User: I have a target, the bacterial YCII protein, and a nanobody to improve against it.
Target, YCII protein: MKFAVIIEYGPDKQEVKAHHPAHREYLHRFLENGQLRAAGSFAEDAGSLWILDAEGADAVDKIVKSHPYVKAGVLSKWEIWPMAFWMAQEAMDAS
Starting nanobody, 121 residues: QVQLVESGGGSVQAGGSLRLSCAASGVVSSIDTMGWFRQAPGKQREFVAAIDVGSGSTYYADSVKGRFTITRDNAKNTMYLQMDSLKPEDTAVYYCNAEVEIAPGRYEVYWGQGTQVTVSS

In silico complex, binder last:
Amino acid sequence: MKFAVIIEYGPDKQEVKAHHPAHREYLHRFLENGQLRAAGSFAEDAGSLWILDAEGADAVDKIVKSHPYVKAGVLSKWEIWPMAFWMAQEAMDAS
Amino acid sequence: QVQLVESGGGSVQAGGSLRLSCAASGVVSSIDTMGWFRQAPGKQREFVAAIDVGSGSTYYADSVKGRFTITRDNAKNTMYLQMDSLKPEDTAVYYCNAEVEIAPGRYEVYWGQGTQVTVSS
Repeated sequence: MKFAVIIEYGPDKQEVKAHHPAHREYLHRFLENGQLRAAGSFAEDAGSLWILDAEGADAVDKIVKSHPYVKAGVLSKWEIWPMAFWMAQEAMDAS
Repeated sequence: QVQLVESGGGSVQAGGSLRLSCAASGVVSSIDTMGWFRQAPGKQREFVAAIDVGSGSTYYADSVKGRFTITRDNAKNTMYLQMDSLKPEDTAVYYCNAEVEIAPGRYEVYWGQGTQVTVSS
């Protein structure tokens, strides 16, 4: 099942940037195992969107709460939305 | 919709103890996690300790394990940080926060104003 994770960065943009390498490493692990289906950043350092394949909301909750940004206290808000429908244009390099 | 007020900061000599309090008010029944962070001048803010309200599970930064203890009084909606064996490197402004589940899967983070802890050699 797919979940949308919507992240809002806190006001300390320098602190968010300081944790960006750990964030990239964390998400890369889920990209490699096939769970991270898409990720993108919002304009003006507002936050990000992650699309995760997971067994249920509890699994996604654990992934988010273990993320370096949550541990570092640099987020203002996050949301986990179960997705009833998913449509995406497939990338030309892989499936 | 959650207000947090820290208290208990002050000055102490190395080896001493302090107890910080973080009193929560407002929509406190939705608080999922409460925690302490600290920031020394010129340094990045760092995690100190947290407590899951439901399970009671506690978490500590390596630098404070064995010296600091986080607890919560559910009846008073107040979190405490007992700081023992204090060192000059513990000098910082200490902030409490709360991660509040405002609806299923939707979290907002609230912060207190901070309280100064100063540890003299």
Where does the nanobody sit, and how do we know?

Advisor: Mostly along one strand of the target, S76 to W81, plus the loop before it (G73 to L75) and nearby helix residues such as D58, D61, K65 and V70. The nanobody's CDR3 runs beside that strand: G105, Y107 and V109 form backbone-to-backbone H-bonds with the target's I80, W78 and S76. Framework residues F37, Q44 and R45 add contacts near A72, G73 and E15. Nanobody numbers simply count along the chain. Nothing here is measured: the complexes are computer models, and each effect on binding is a prediction from scoring those modelled interfaces.

User: Start with Y107I. Y107, in CDR3, H-bonds to the target's D61 and packs against K65 and W78, besides its backbone pairing with W78. Hypothetically, would Y107I make this binder worse at binding the target or better?

Advisor: Worse, and by a large margin in the prediction. The best design so far is still the starting one. The model gives no reliable placement for I107, so its contacts can't be read. A likely factor is that isoleucine has no hydroxyl for H-bonding and no aromatic ring, and Y107 uses a polar group and a broad surface here.

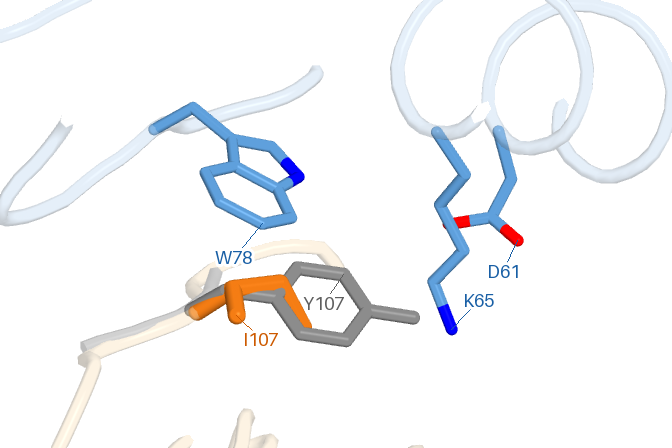
Close-up of Y107I, with the old side chain in gray, the new one in orange and the target's D61, K65 and W78 in blue. Dashes in these pictures mark polar contacts in a single prediction; the text counts only contacts that most of the models share.

User: Next, G105R on the same design. G105 is in CDR3 and offers only its backbone H-bond to the target's I80. Verdict on G105R?

Advisor: Neutral, as predicted, so it isn't carried forward. R105 keeps the backbone H-bond, packs against A57 and I80, and forms a salt bridge with D58. R45 also gains an H-bond from its backbone to E15. Opposite charges suit each other at D58, yet the added contacts bring no predicted gain, and they don't explain why.

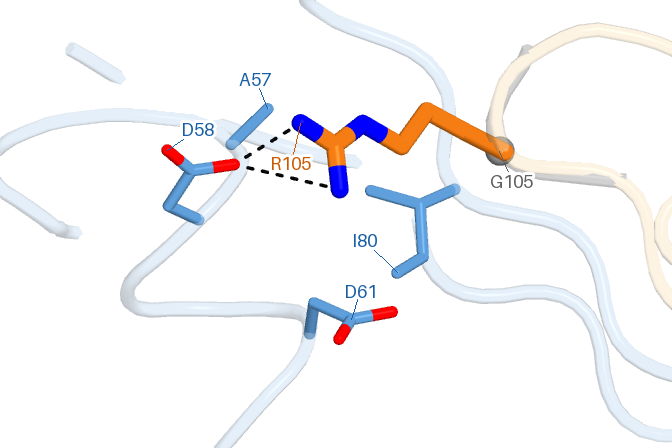
Close-up of G105R with the target's A57, D58, D61 and I80.

User: Now G105A/R106F. G105 still has its backbone H-bond to I80, and its CDR3 neighbor R106 packs against the target's E79 and W81. Would you keep the G105A/R106F variant or drop it?

Advisor: Drop it; binding is predicted to suffer badly. The model can't settle on a position for either new residue, so there are no contacts to reason from. Both substitutions came together, and the blame can't be divided between them. The starting design remains the best.

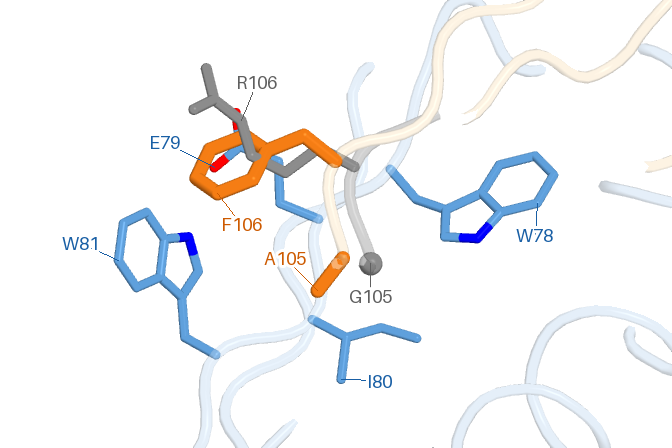
Close-up of G105A/R106F with the target's W78, E79, I80 and W81.

User: What about E99I? E99 is in CDR3 and packs against the target's W78. Can you tell me whether E99I improves or worsens binding to the target?

Advisor: Improves it, according to the prediction, so E99I is carried forward. I99 still packs against W78. The contact is the same in kind, but the side chain is now greasy instead of charged, which probably suits a large aromatic neighbor better.

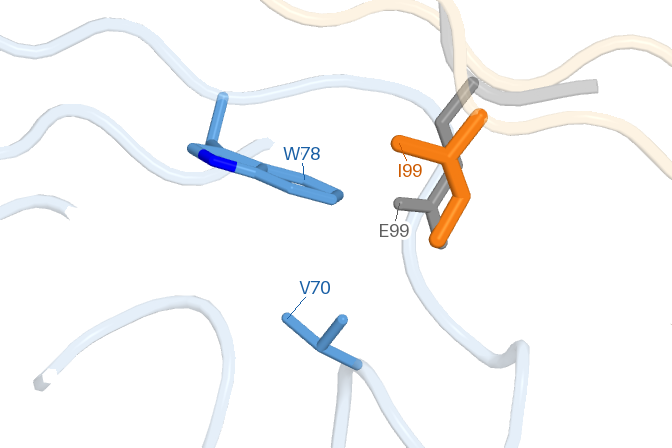
Close-up of E99I with the target's V70 and W78.

User: On that new best design, take I99Q. I99 packs against W78. I would be grateful to learn whether the I99Q variant is expected to keep, gain or lose binding to the target.

Advisor: Likely to lose binding, and a lot of it. Q99 still reaches W78, but Y107's H-bond to K65 disappears. Glutamine is uncharged yet polar, so removing charge doesn't seem to be enough; the position appears to need a truly nonpolar side chain. I99 stays.

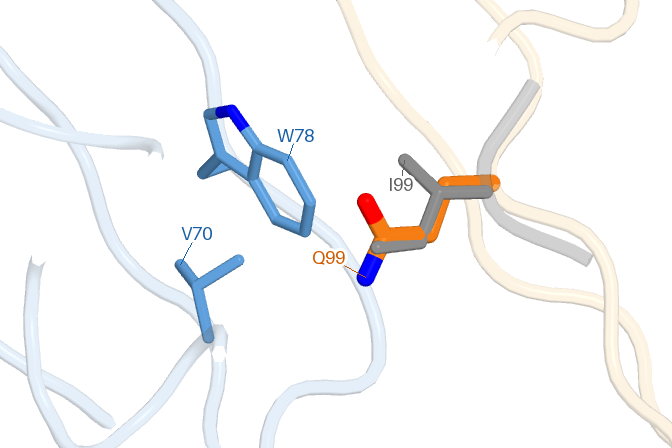
Close-up of I99Q with the target's V70 and W78.

User: Then R106V. R106 packs against E79 and W81. Suppose someone swapped in R106V. Would that be an upgrade for binding?

Advisor: No, more of a wash in the prediction, and the best design so far is unchanged. V106 keeps its packing on E79 but loses W81, perhaps because valine is shorter. Elsewhere, E108 gains a salt bridge with K77 while Y107 loses its H-bond to K65, so the modelled contacts shift in both directions.

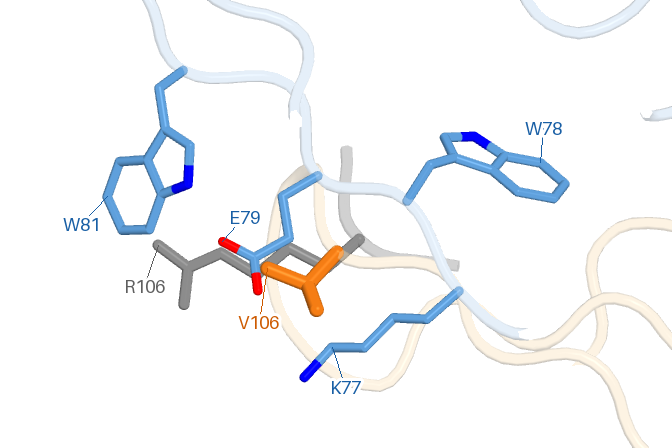
Close-up of R106V with the target's K77, W78, E79 and W81.

User: Let's try D32W/D52E. D32, in CDR1, forms a salt bridge with the target's K65. D52, in CDR2, has no steady contact with the target. Hypothetically, would D32W/D52E make this binder worse at binding the target or better?

Advisor: Better, by prediction, and both substitutions join E99I in the best design so far. W32 gives up the salt bridge but packs against K65, V70 and W78, while framework residue F47 now packs against K71. E52 still has no steady contact. A broad aromatic surface may serve this patch better than a single charge pair, though the substitutions were tested only as a pair.

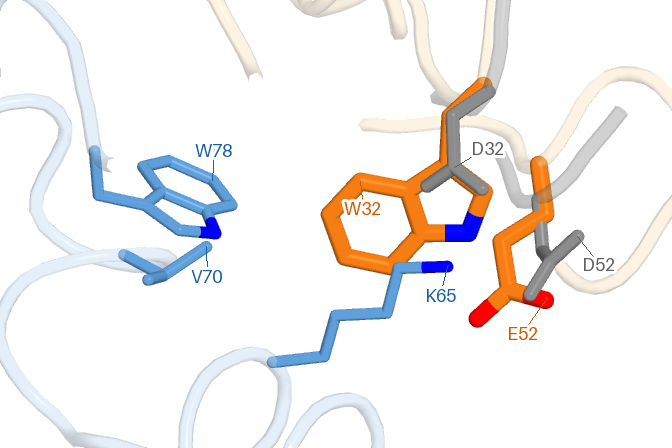
Close-up of D32W/D52E with the target's K65, V70 and W78.

User: With W32 packing on K65, V70 and W78, and I99 on W78, consider W32E/I99Q. Verdict on W32E/I99Q?

Advisor: Detrimental, with a large predicted loss. E32 forms a salt bridge with K65 but no longer covers V70 or W78. Q99 still packs against W78. Contacts from F47 to K71, Y107 to K65 and V109's packing on S76 also go. I99Q alone was already predicted to be very harmful in the earlier design, so W32E can't be judged separately. Neither is carried forward.

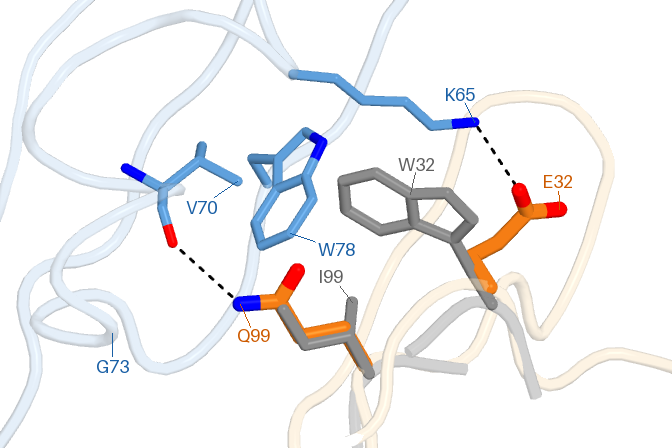
Close-up of W32E/I99Q with the target's K65, V70, G73 and W78.

User: And W32N/I99V, again replacing W32's packing on K65, V70 and W78 and I99's on W78? Would you keep the W32N/I99V variant or drop it?

Advisor: Drop it; the prediction has binding suffering heavily. N32 manages an H-bond to K65, and V99 still packs against W78, but F47's contact with K71 and Y107's H-bond to K65 are lost. Asparagine is small and polar, so it probably can't replace tryptophan's nonpolar surface. How much the shorter valine matters is unresolved. The best design so far stands.

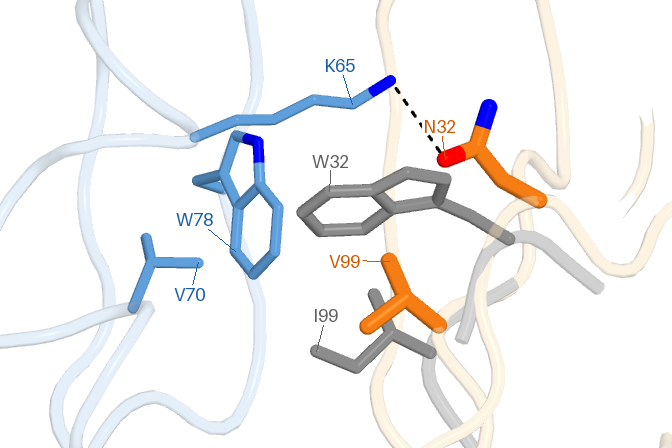
Close-up of W32N/I99V with the target's K65, V70 and W78.

User: Then I99M by itself, where I99 packs on W78. Can you tell me whether I99M improves or worsens binding to the target?

Advisor: Worsens it, plainly though not drastically, in the prediction. M99 packs against V70 as well as W78, while F47 loses K71. Since methionine is also nonpolar and even adds a contact, the contacts don't really explain the result. I99 is kept.

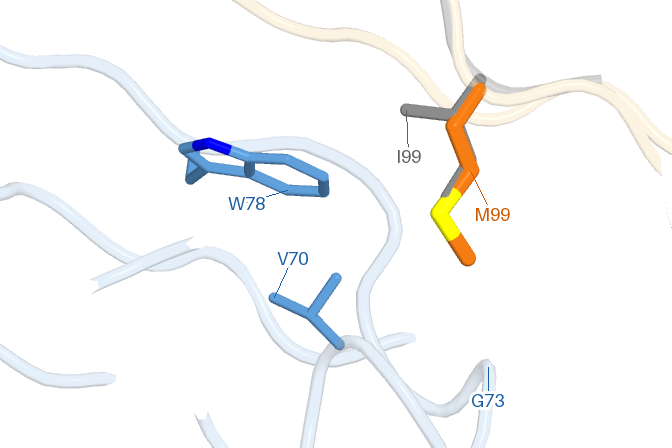
Close-up of I99M with the target's V70, G73 and W78.

User: Now I99Y/Y107R. I99 packs on W78. In this design Y107 H-bonds to both D61 and K65, packs against both and W78, and keeps its backbone pairing with W78. I would be grateful to learn whether the I99Y/Y107R variant is expected to keep, gain or lose binding to the target.

Advisor: Likely to lose binding, by a wide margin. Neither new residue has a dependable modelled position, so no new contacts can be described. One plausible problem is that R107 would bring positive charge to a spot shared with K65, but the pair doesn't show which substitution does the damage. The best design so far is unchanged.

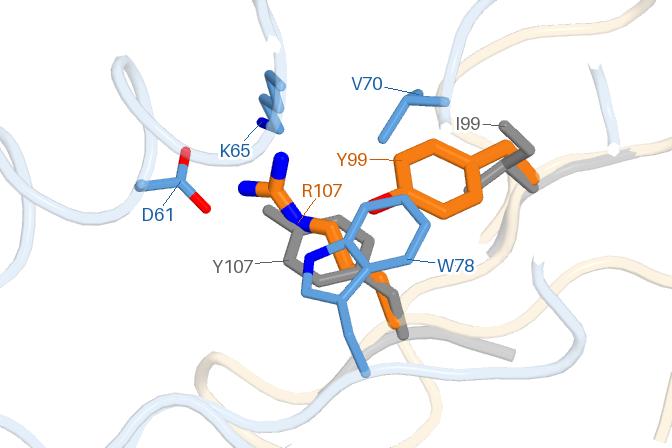
Close-up of I99Y/Y107R laid onto the earlier design's pose, with the target's D61, K65, V70 and W78.

User: What about R106E/Y107I? R106 packs on E79 and W81; Y107 has the same H-bonds and packing around D61, K65 and W78. Suppose someone swapped in R106E/Y107I. Would that be an upgrade for binding?

Advisor: No, a downgrade, and a large one in the prediction. Again the model is unsure where either new side chain goes. Y107I was predicted to be very damaging by itself in the starting design, which fits. R106E would also put a negative charge near E79, but its own share is unknown. Neither substitution is carried forward.

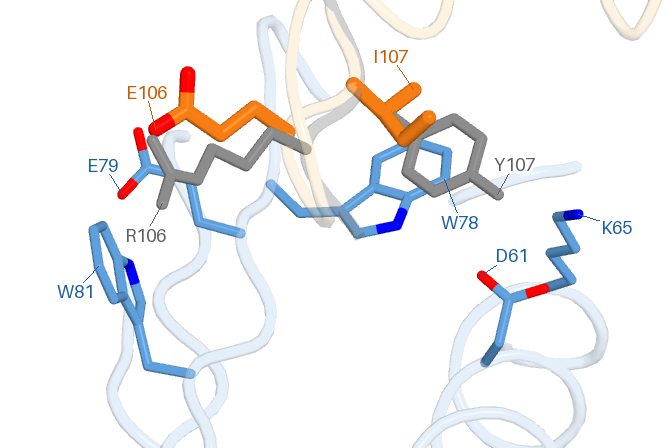
Close-up of R106E/Y107I laid onto the earlier design's pose, with the target's D61, K65, W78, E79 and W81.

User: Try G105Y/R106I. G105 has only its backbone H-bond to I80, and R106 packs on E79 and W81. Hypothetically, would G105Y/R106I make this binder worse at binding the target or better?

Advisor: Better, the prediction says, so both substitutions are carried forward. Y105 keeps the backbone H-bond, packs against A57, D58, D61 and I80, and H-bonds to D58. I106 still packs against E79 and W81. E108 gains a salt bridge with K77, while F47 loses K71. Tyrosine's mix of aromatic surface and polar hydroxyl probably suits this patch, but the pair doesn't separate its effect from I106's.

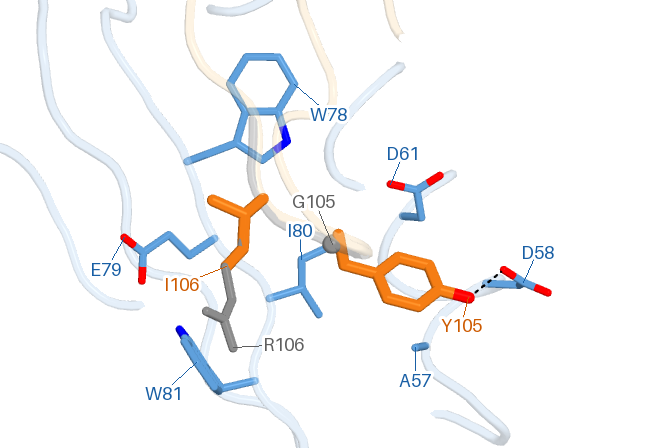
Close-up of G105Y/R106I with the target's A57, D58, D61, W78, E79, I80 and W81.

User: From there, W32L/I106P. W32 packs on K65, V70 and W78, and I106 on E79 and W81. Verdict on W32L/I106P?

Advisor: Detrimental, severely so in the prediction. Neither L32 nor P106 gets a trustworthy position. Proline restricts the backbone, which may be a poor fit in a CDR3 stretch that pairs with a strand, but leucine's part can't be separated out. W32 and I106 stay.

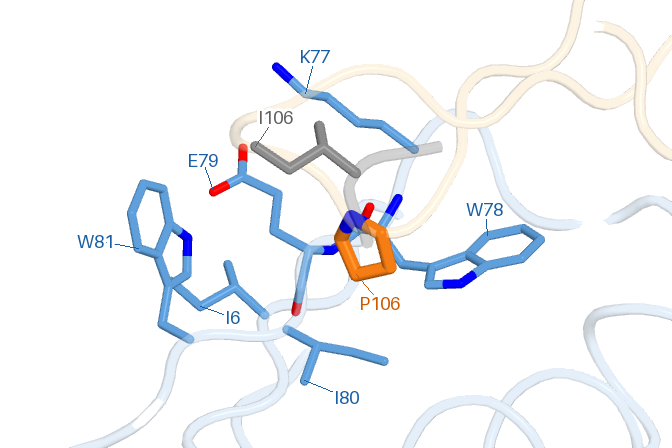
Close-up of I106P laid onto the earlier design's pose, with the target's I6, K77, W78, E79, I80 and W81.

User: And W32D/Y105G? That replaces W32's packing on K65, V70 and W78, along with Y105's packing on A57, D58, D61 and I80 and its H-bond to D58. Would you keep the W32D/Y105G variant or drop it?

Advisor: Drop it; binding is expected to suffer, though less drastically than in the previous trial. D32 regains a salt bridge with K65, and G105 keeps only the backbone H-bond to I80. Y107 also stops packing on D61. The likely cost is the lost aromatic surface at two positions, with the share of each unknown. The best design so far keeps both aromatics.

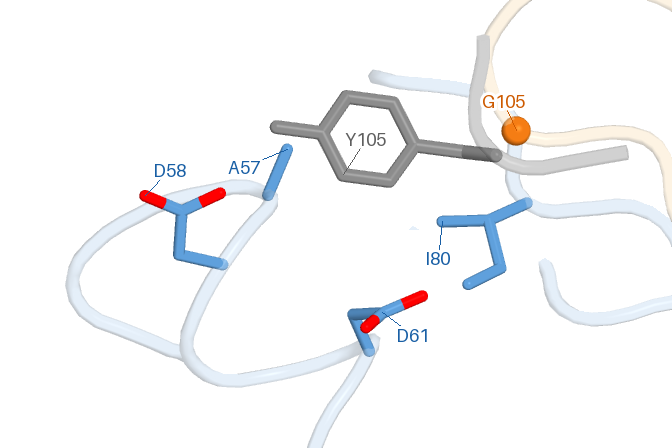
Close-up of Y105G with the target's A57, D58, D61 and I80.

User: Consider I99W/Y107R. I99 packs on W78; Y107 H-bonds to D61 and K65 and packs on both and W78. Can you tell me whether I99W/Y107R improves or worsens binding to the target?

Advisor: Worsens it, and the predicted drop is large. W99 spreads over L75, S76, K77 and W78. R107 forms a salt bridge with D61 and keeps its packing and backbone pairing with W78, but sits close to K65, another positive charge. W32 loses V70, and E108 loses K77 altogether. That like-charge clash may contribute, though I99W could matter too. The best design so far remains in place.

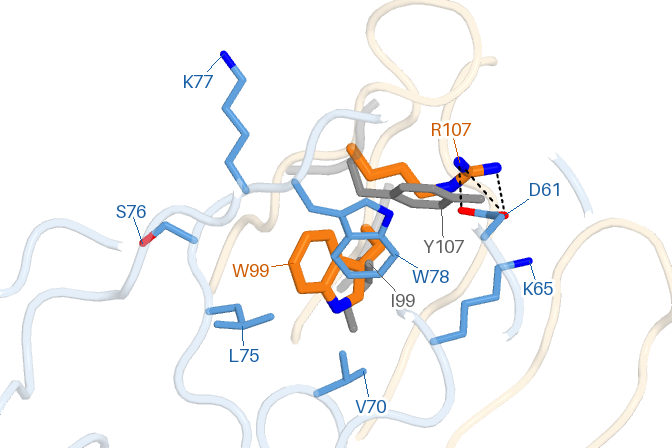
Close-up of I99W/Y107R with the target's D61, K65, V70, L75, S76, K77 and W78.

User: Now I106F/Y107W. I106 packs on E79 and W81, and Y107 has its H-bonds to D61 and K65 plus packing on both and W78. I would be grateful to learn whether the I106F/Y107W variant is expected to keep, gain or lose binding to the target.

Advisor: Likely to lose binding, a plain loss and not an extreme one. F106 packs on the same E79 and W81. W107 keeps the H-bond to D61, the packing on K65 and W78 and the backbone pairing, but loses the H-bond to K65 and the packing on D61. W32 also loses W78, and E108 its salt bridge with K77. Tryptophan is aromatic but has no hydroxyl, which may be part of the cost; F106's share is unknown. Neither is carried forward.

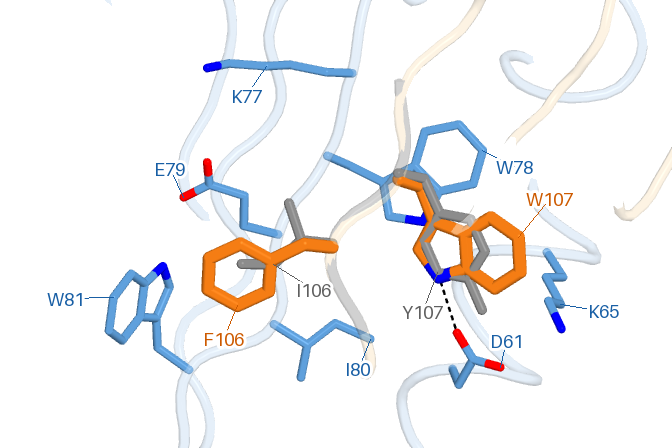
Close-up of I106F/Y107W with the target's D61, K65, K77, W78, E79, I80 and W81.

User: So which design comes out on top?

Advisor: The one carrying D32W, D52E, E99I, G105Y and R106I. It is predicted to bind far better than the starting nanobody, and its modelled interface is a confident one. Whether it binds in reality is unknown.
Best design overall: QVQLVESGGGSVQAGGSLRLSCAASGVVSSIWTMGWFRQAPGKQREFVAAIEVGSGSTYYADSVKGRFTITRDNAKNTMYLQMDSLKPEDTAVYYCNAIVEIAPYIYEVYWGQGTQVTVSS

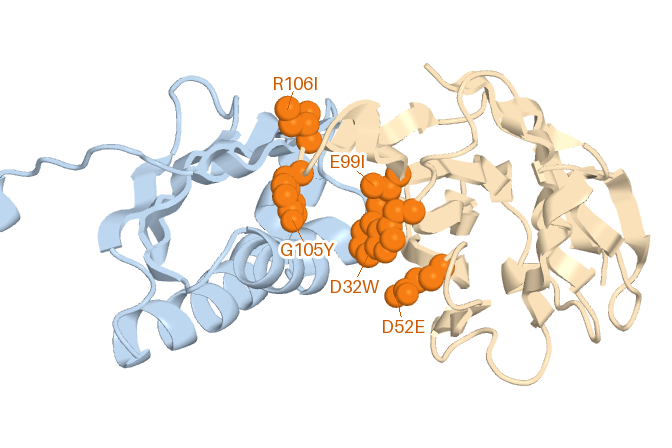
The whole final complex, target in pale blue and nanobody in pale orange, with the side chains that differ from the start as orange spheres.

User: What does this target want from a binder, then?

Advisor: The predictions favor a CDR3 that pairs its backbone with the target's strand at S76, W78 and I80, and side chains matched to what lies around it.

Position 107 looks the most demanding. Tyrosine combines H-bonds to D61 and K65 with packing on W78. Isoleucine alone is predicted to be very harmful, and every variant with arginine or tryptophan there also loses, though always alongside another substitution.

Position 99 faces W78 and favors isoleucine. Glutamic acid is weaker and glutamine much weaker, but being nonpolar isn't sufficient, since methionine also loses. Valine, tyrosine and tryptophan appear only in losing pairs.

At position 32, tryptophan covering K65, V70 and W78 is favored. Aspartic acid, glutamic acid and asparagine can each still reach K65, but every variant that replaces the tryptophan is predicted to be worse, always with a second change involved.

Position 105 has room for a large side chain near D58. Tyrosine is in the best design, while arginine's salt bridge there brings no predicted gain. Position 106 lies against E79 and W81; isoleucine is in the best design, and valine was neutral in place of the original arginine. The credit for Y105 and I106 remains shared.

What to avoid, then, is trading nonpolar surface near W78 for polar groups, placing positive charge beside K65, or giving up Y107. Adding a contact is no guarantee either: several variants gain one and are still predicted to bind no better, or worse.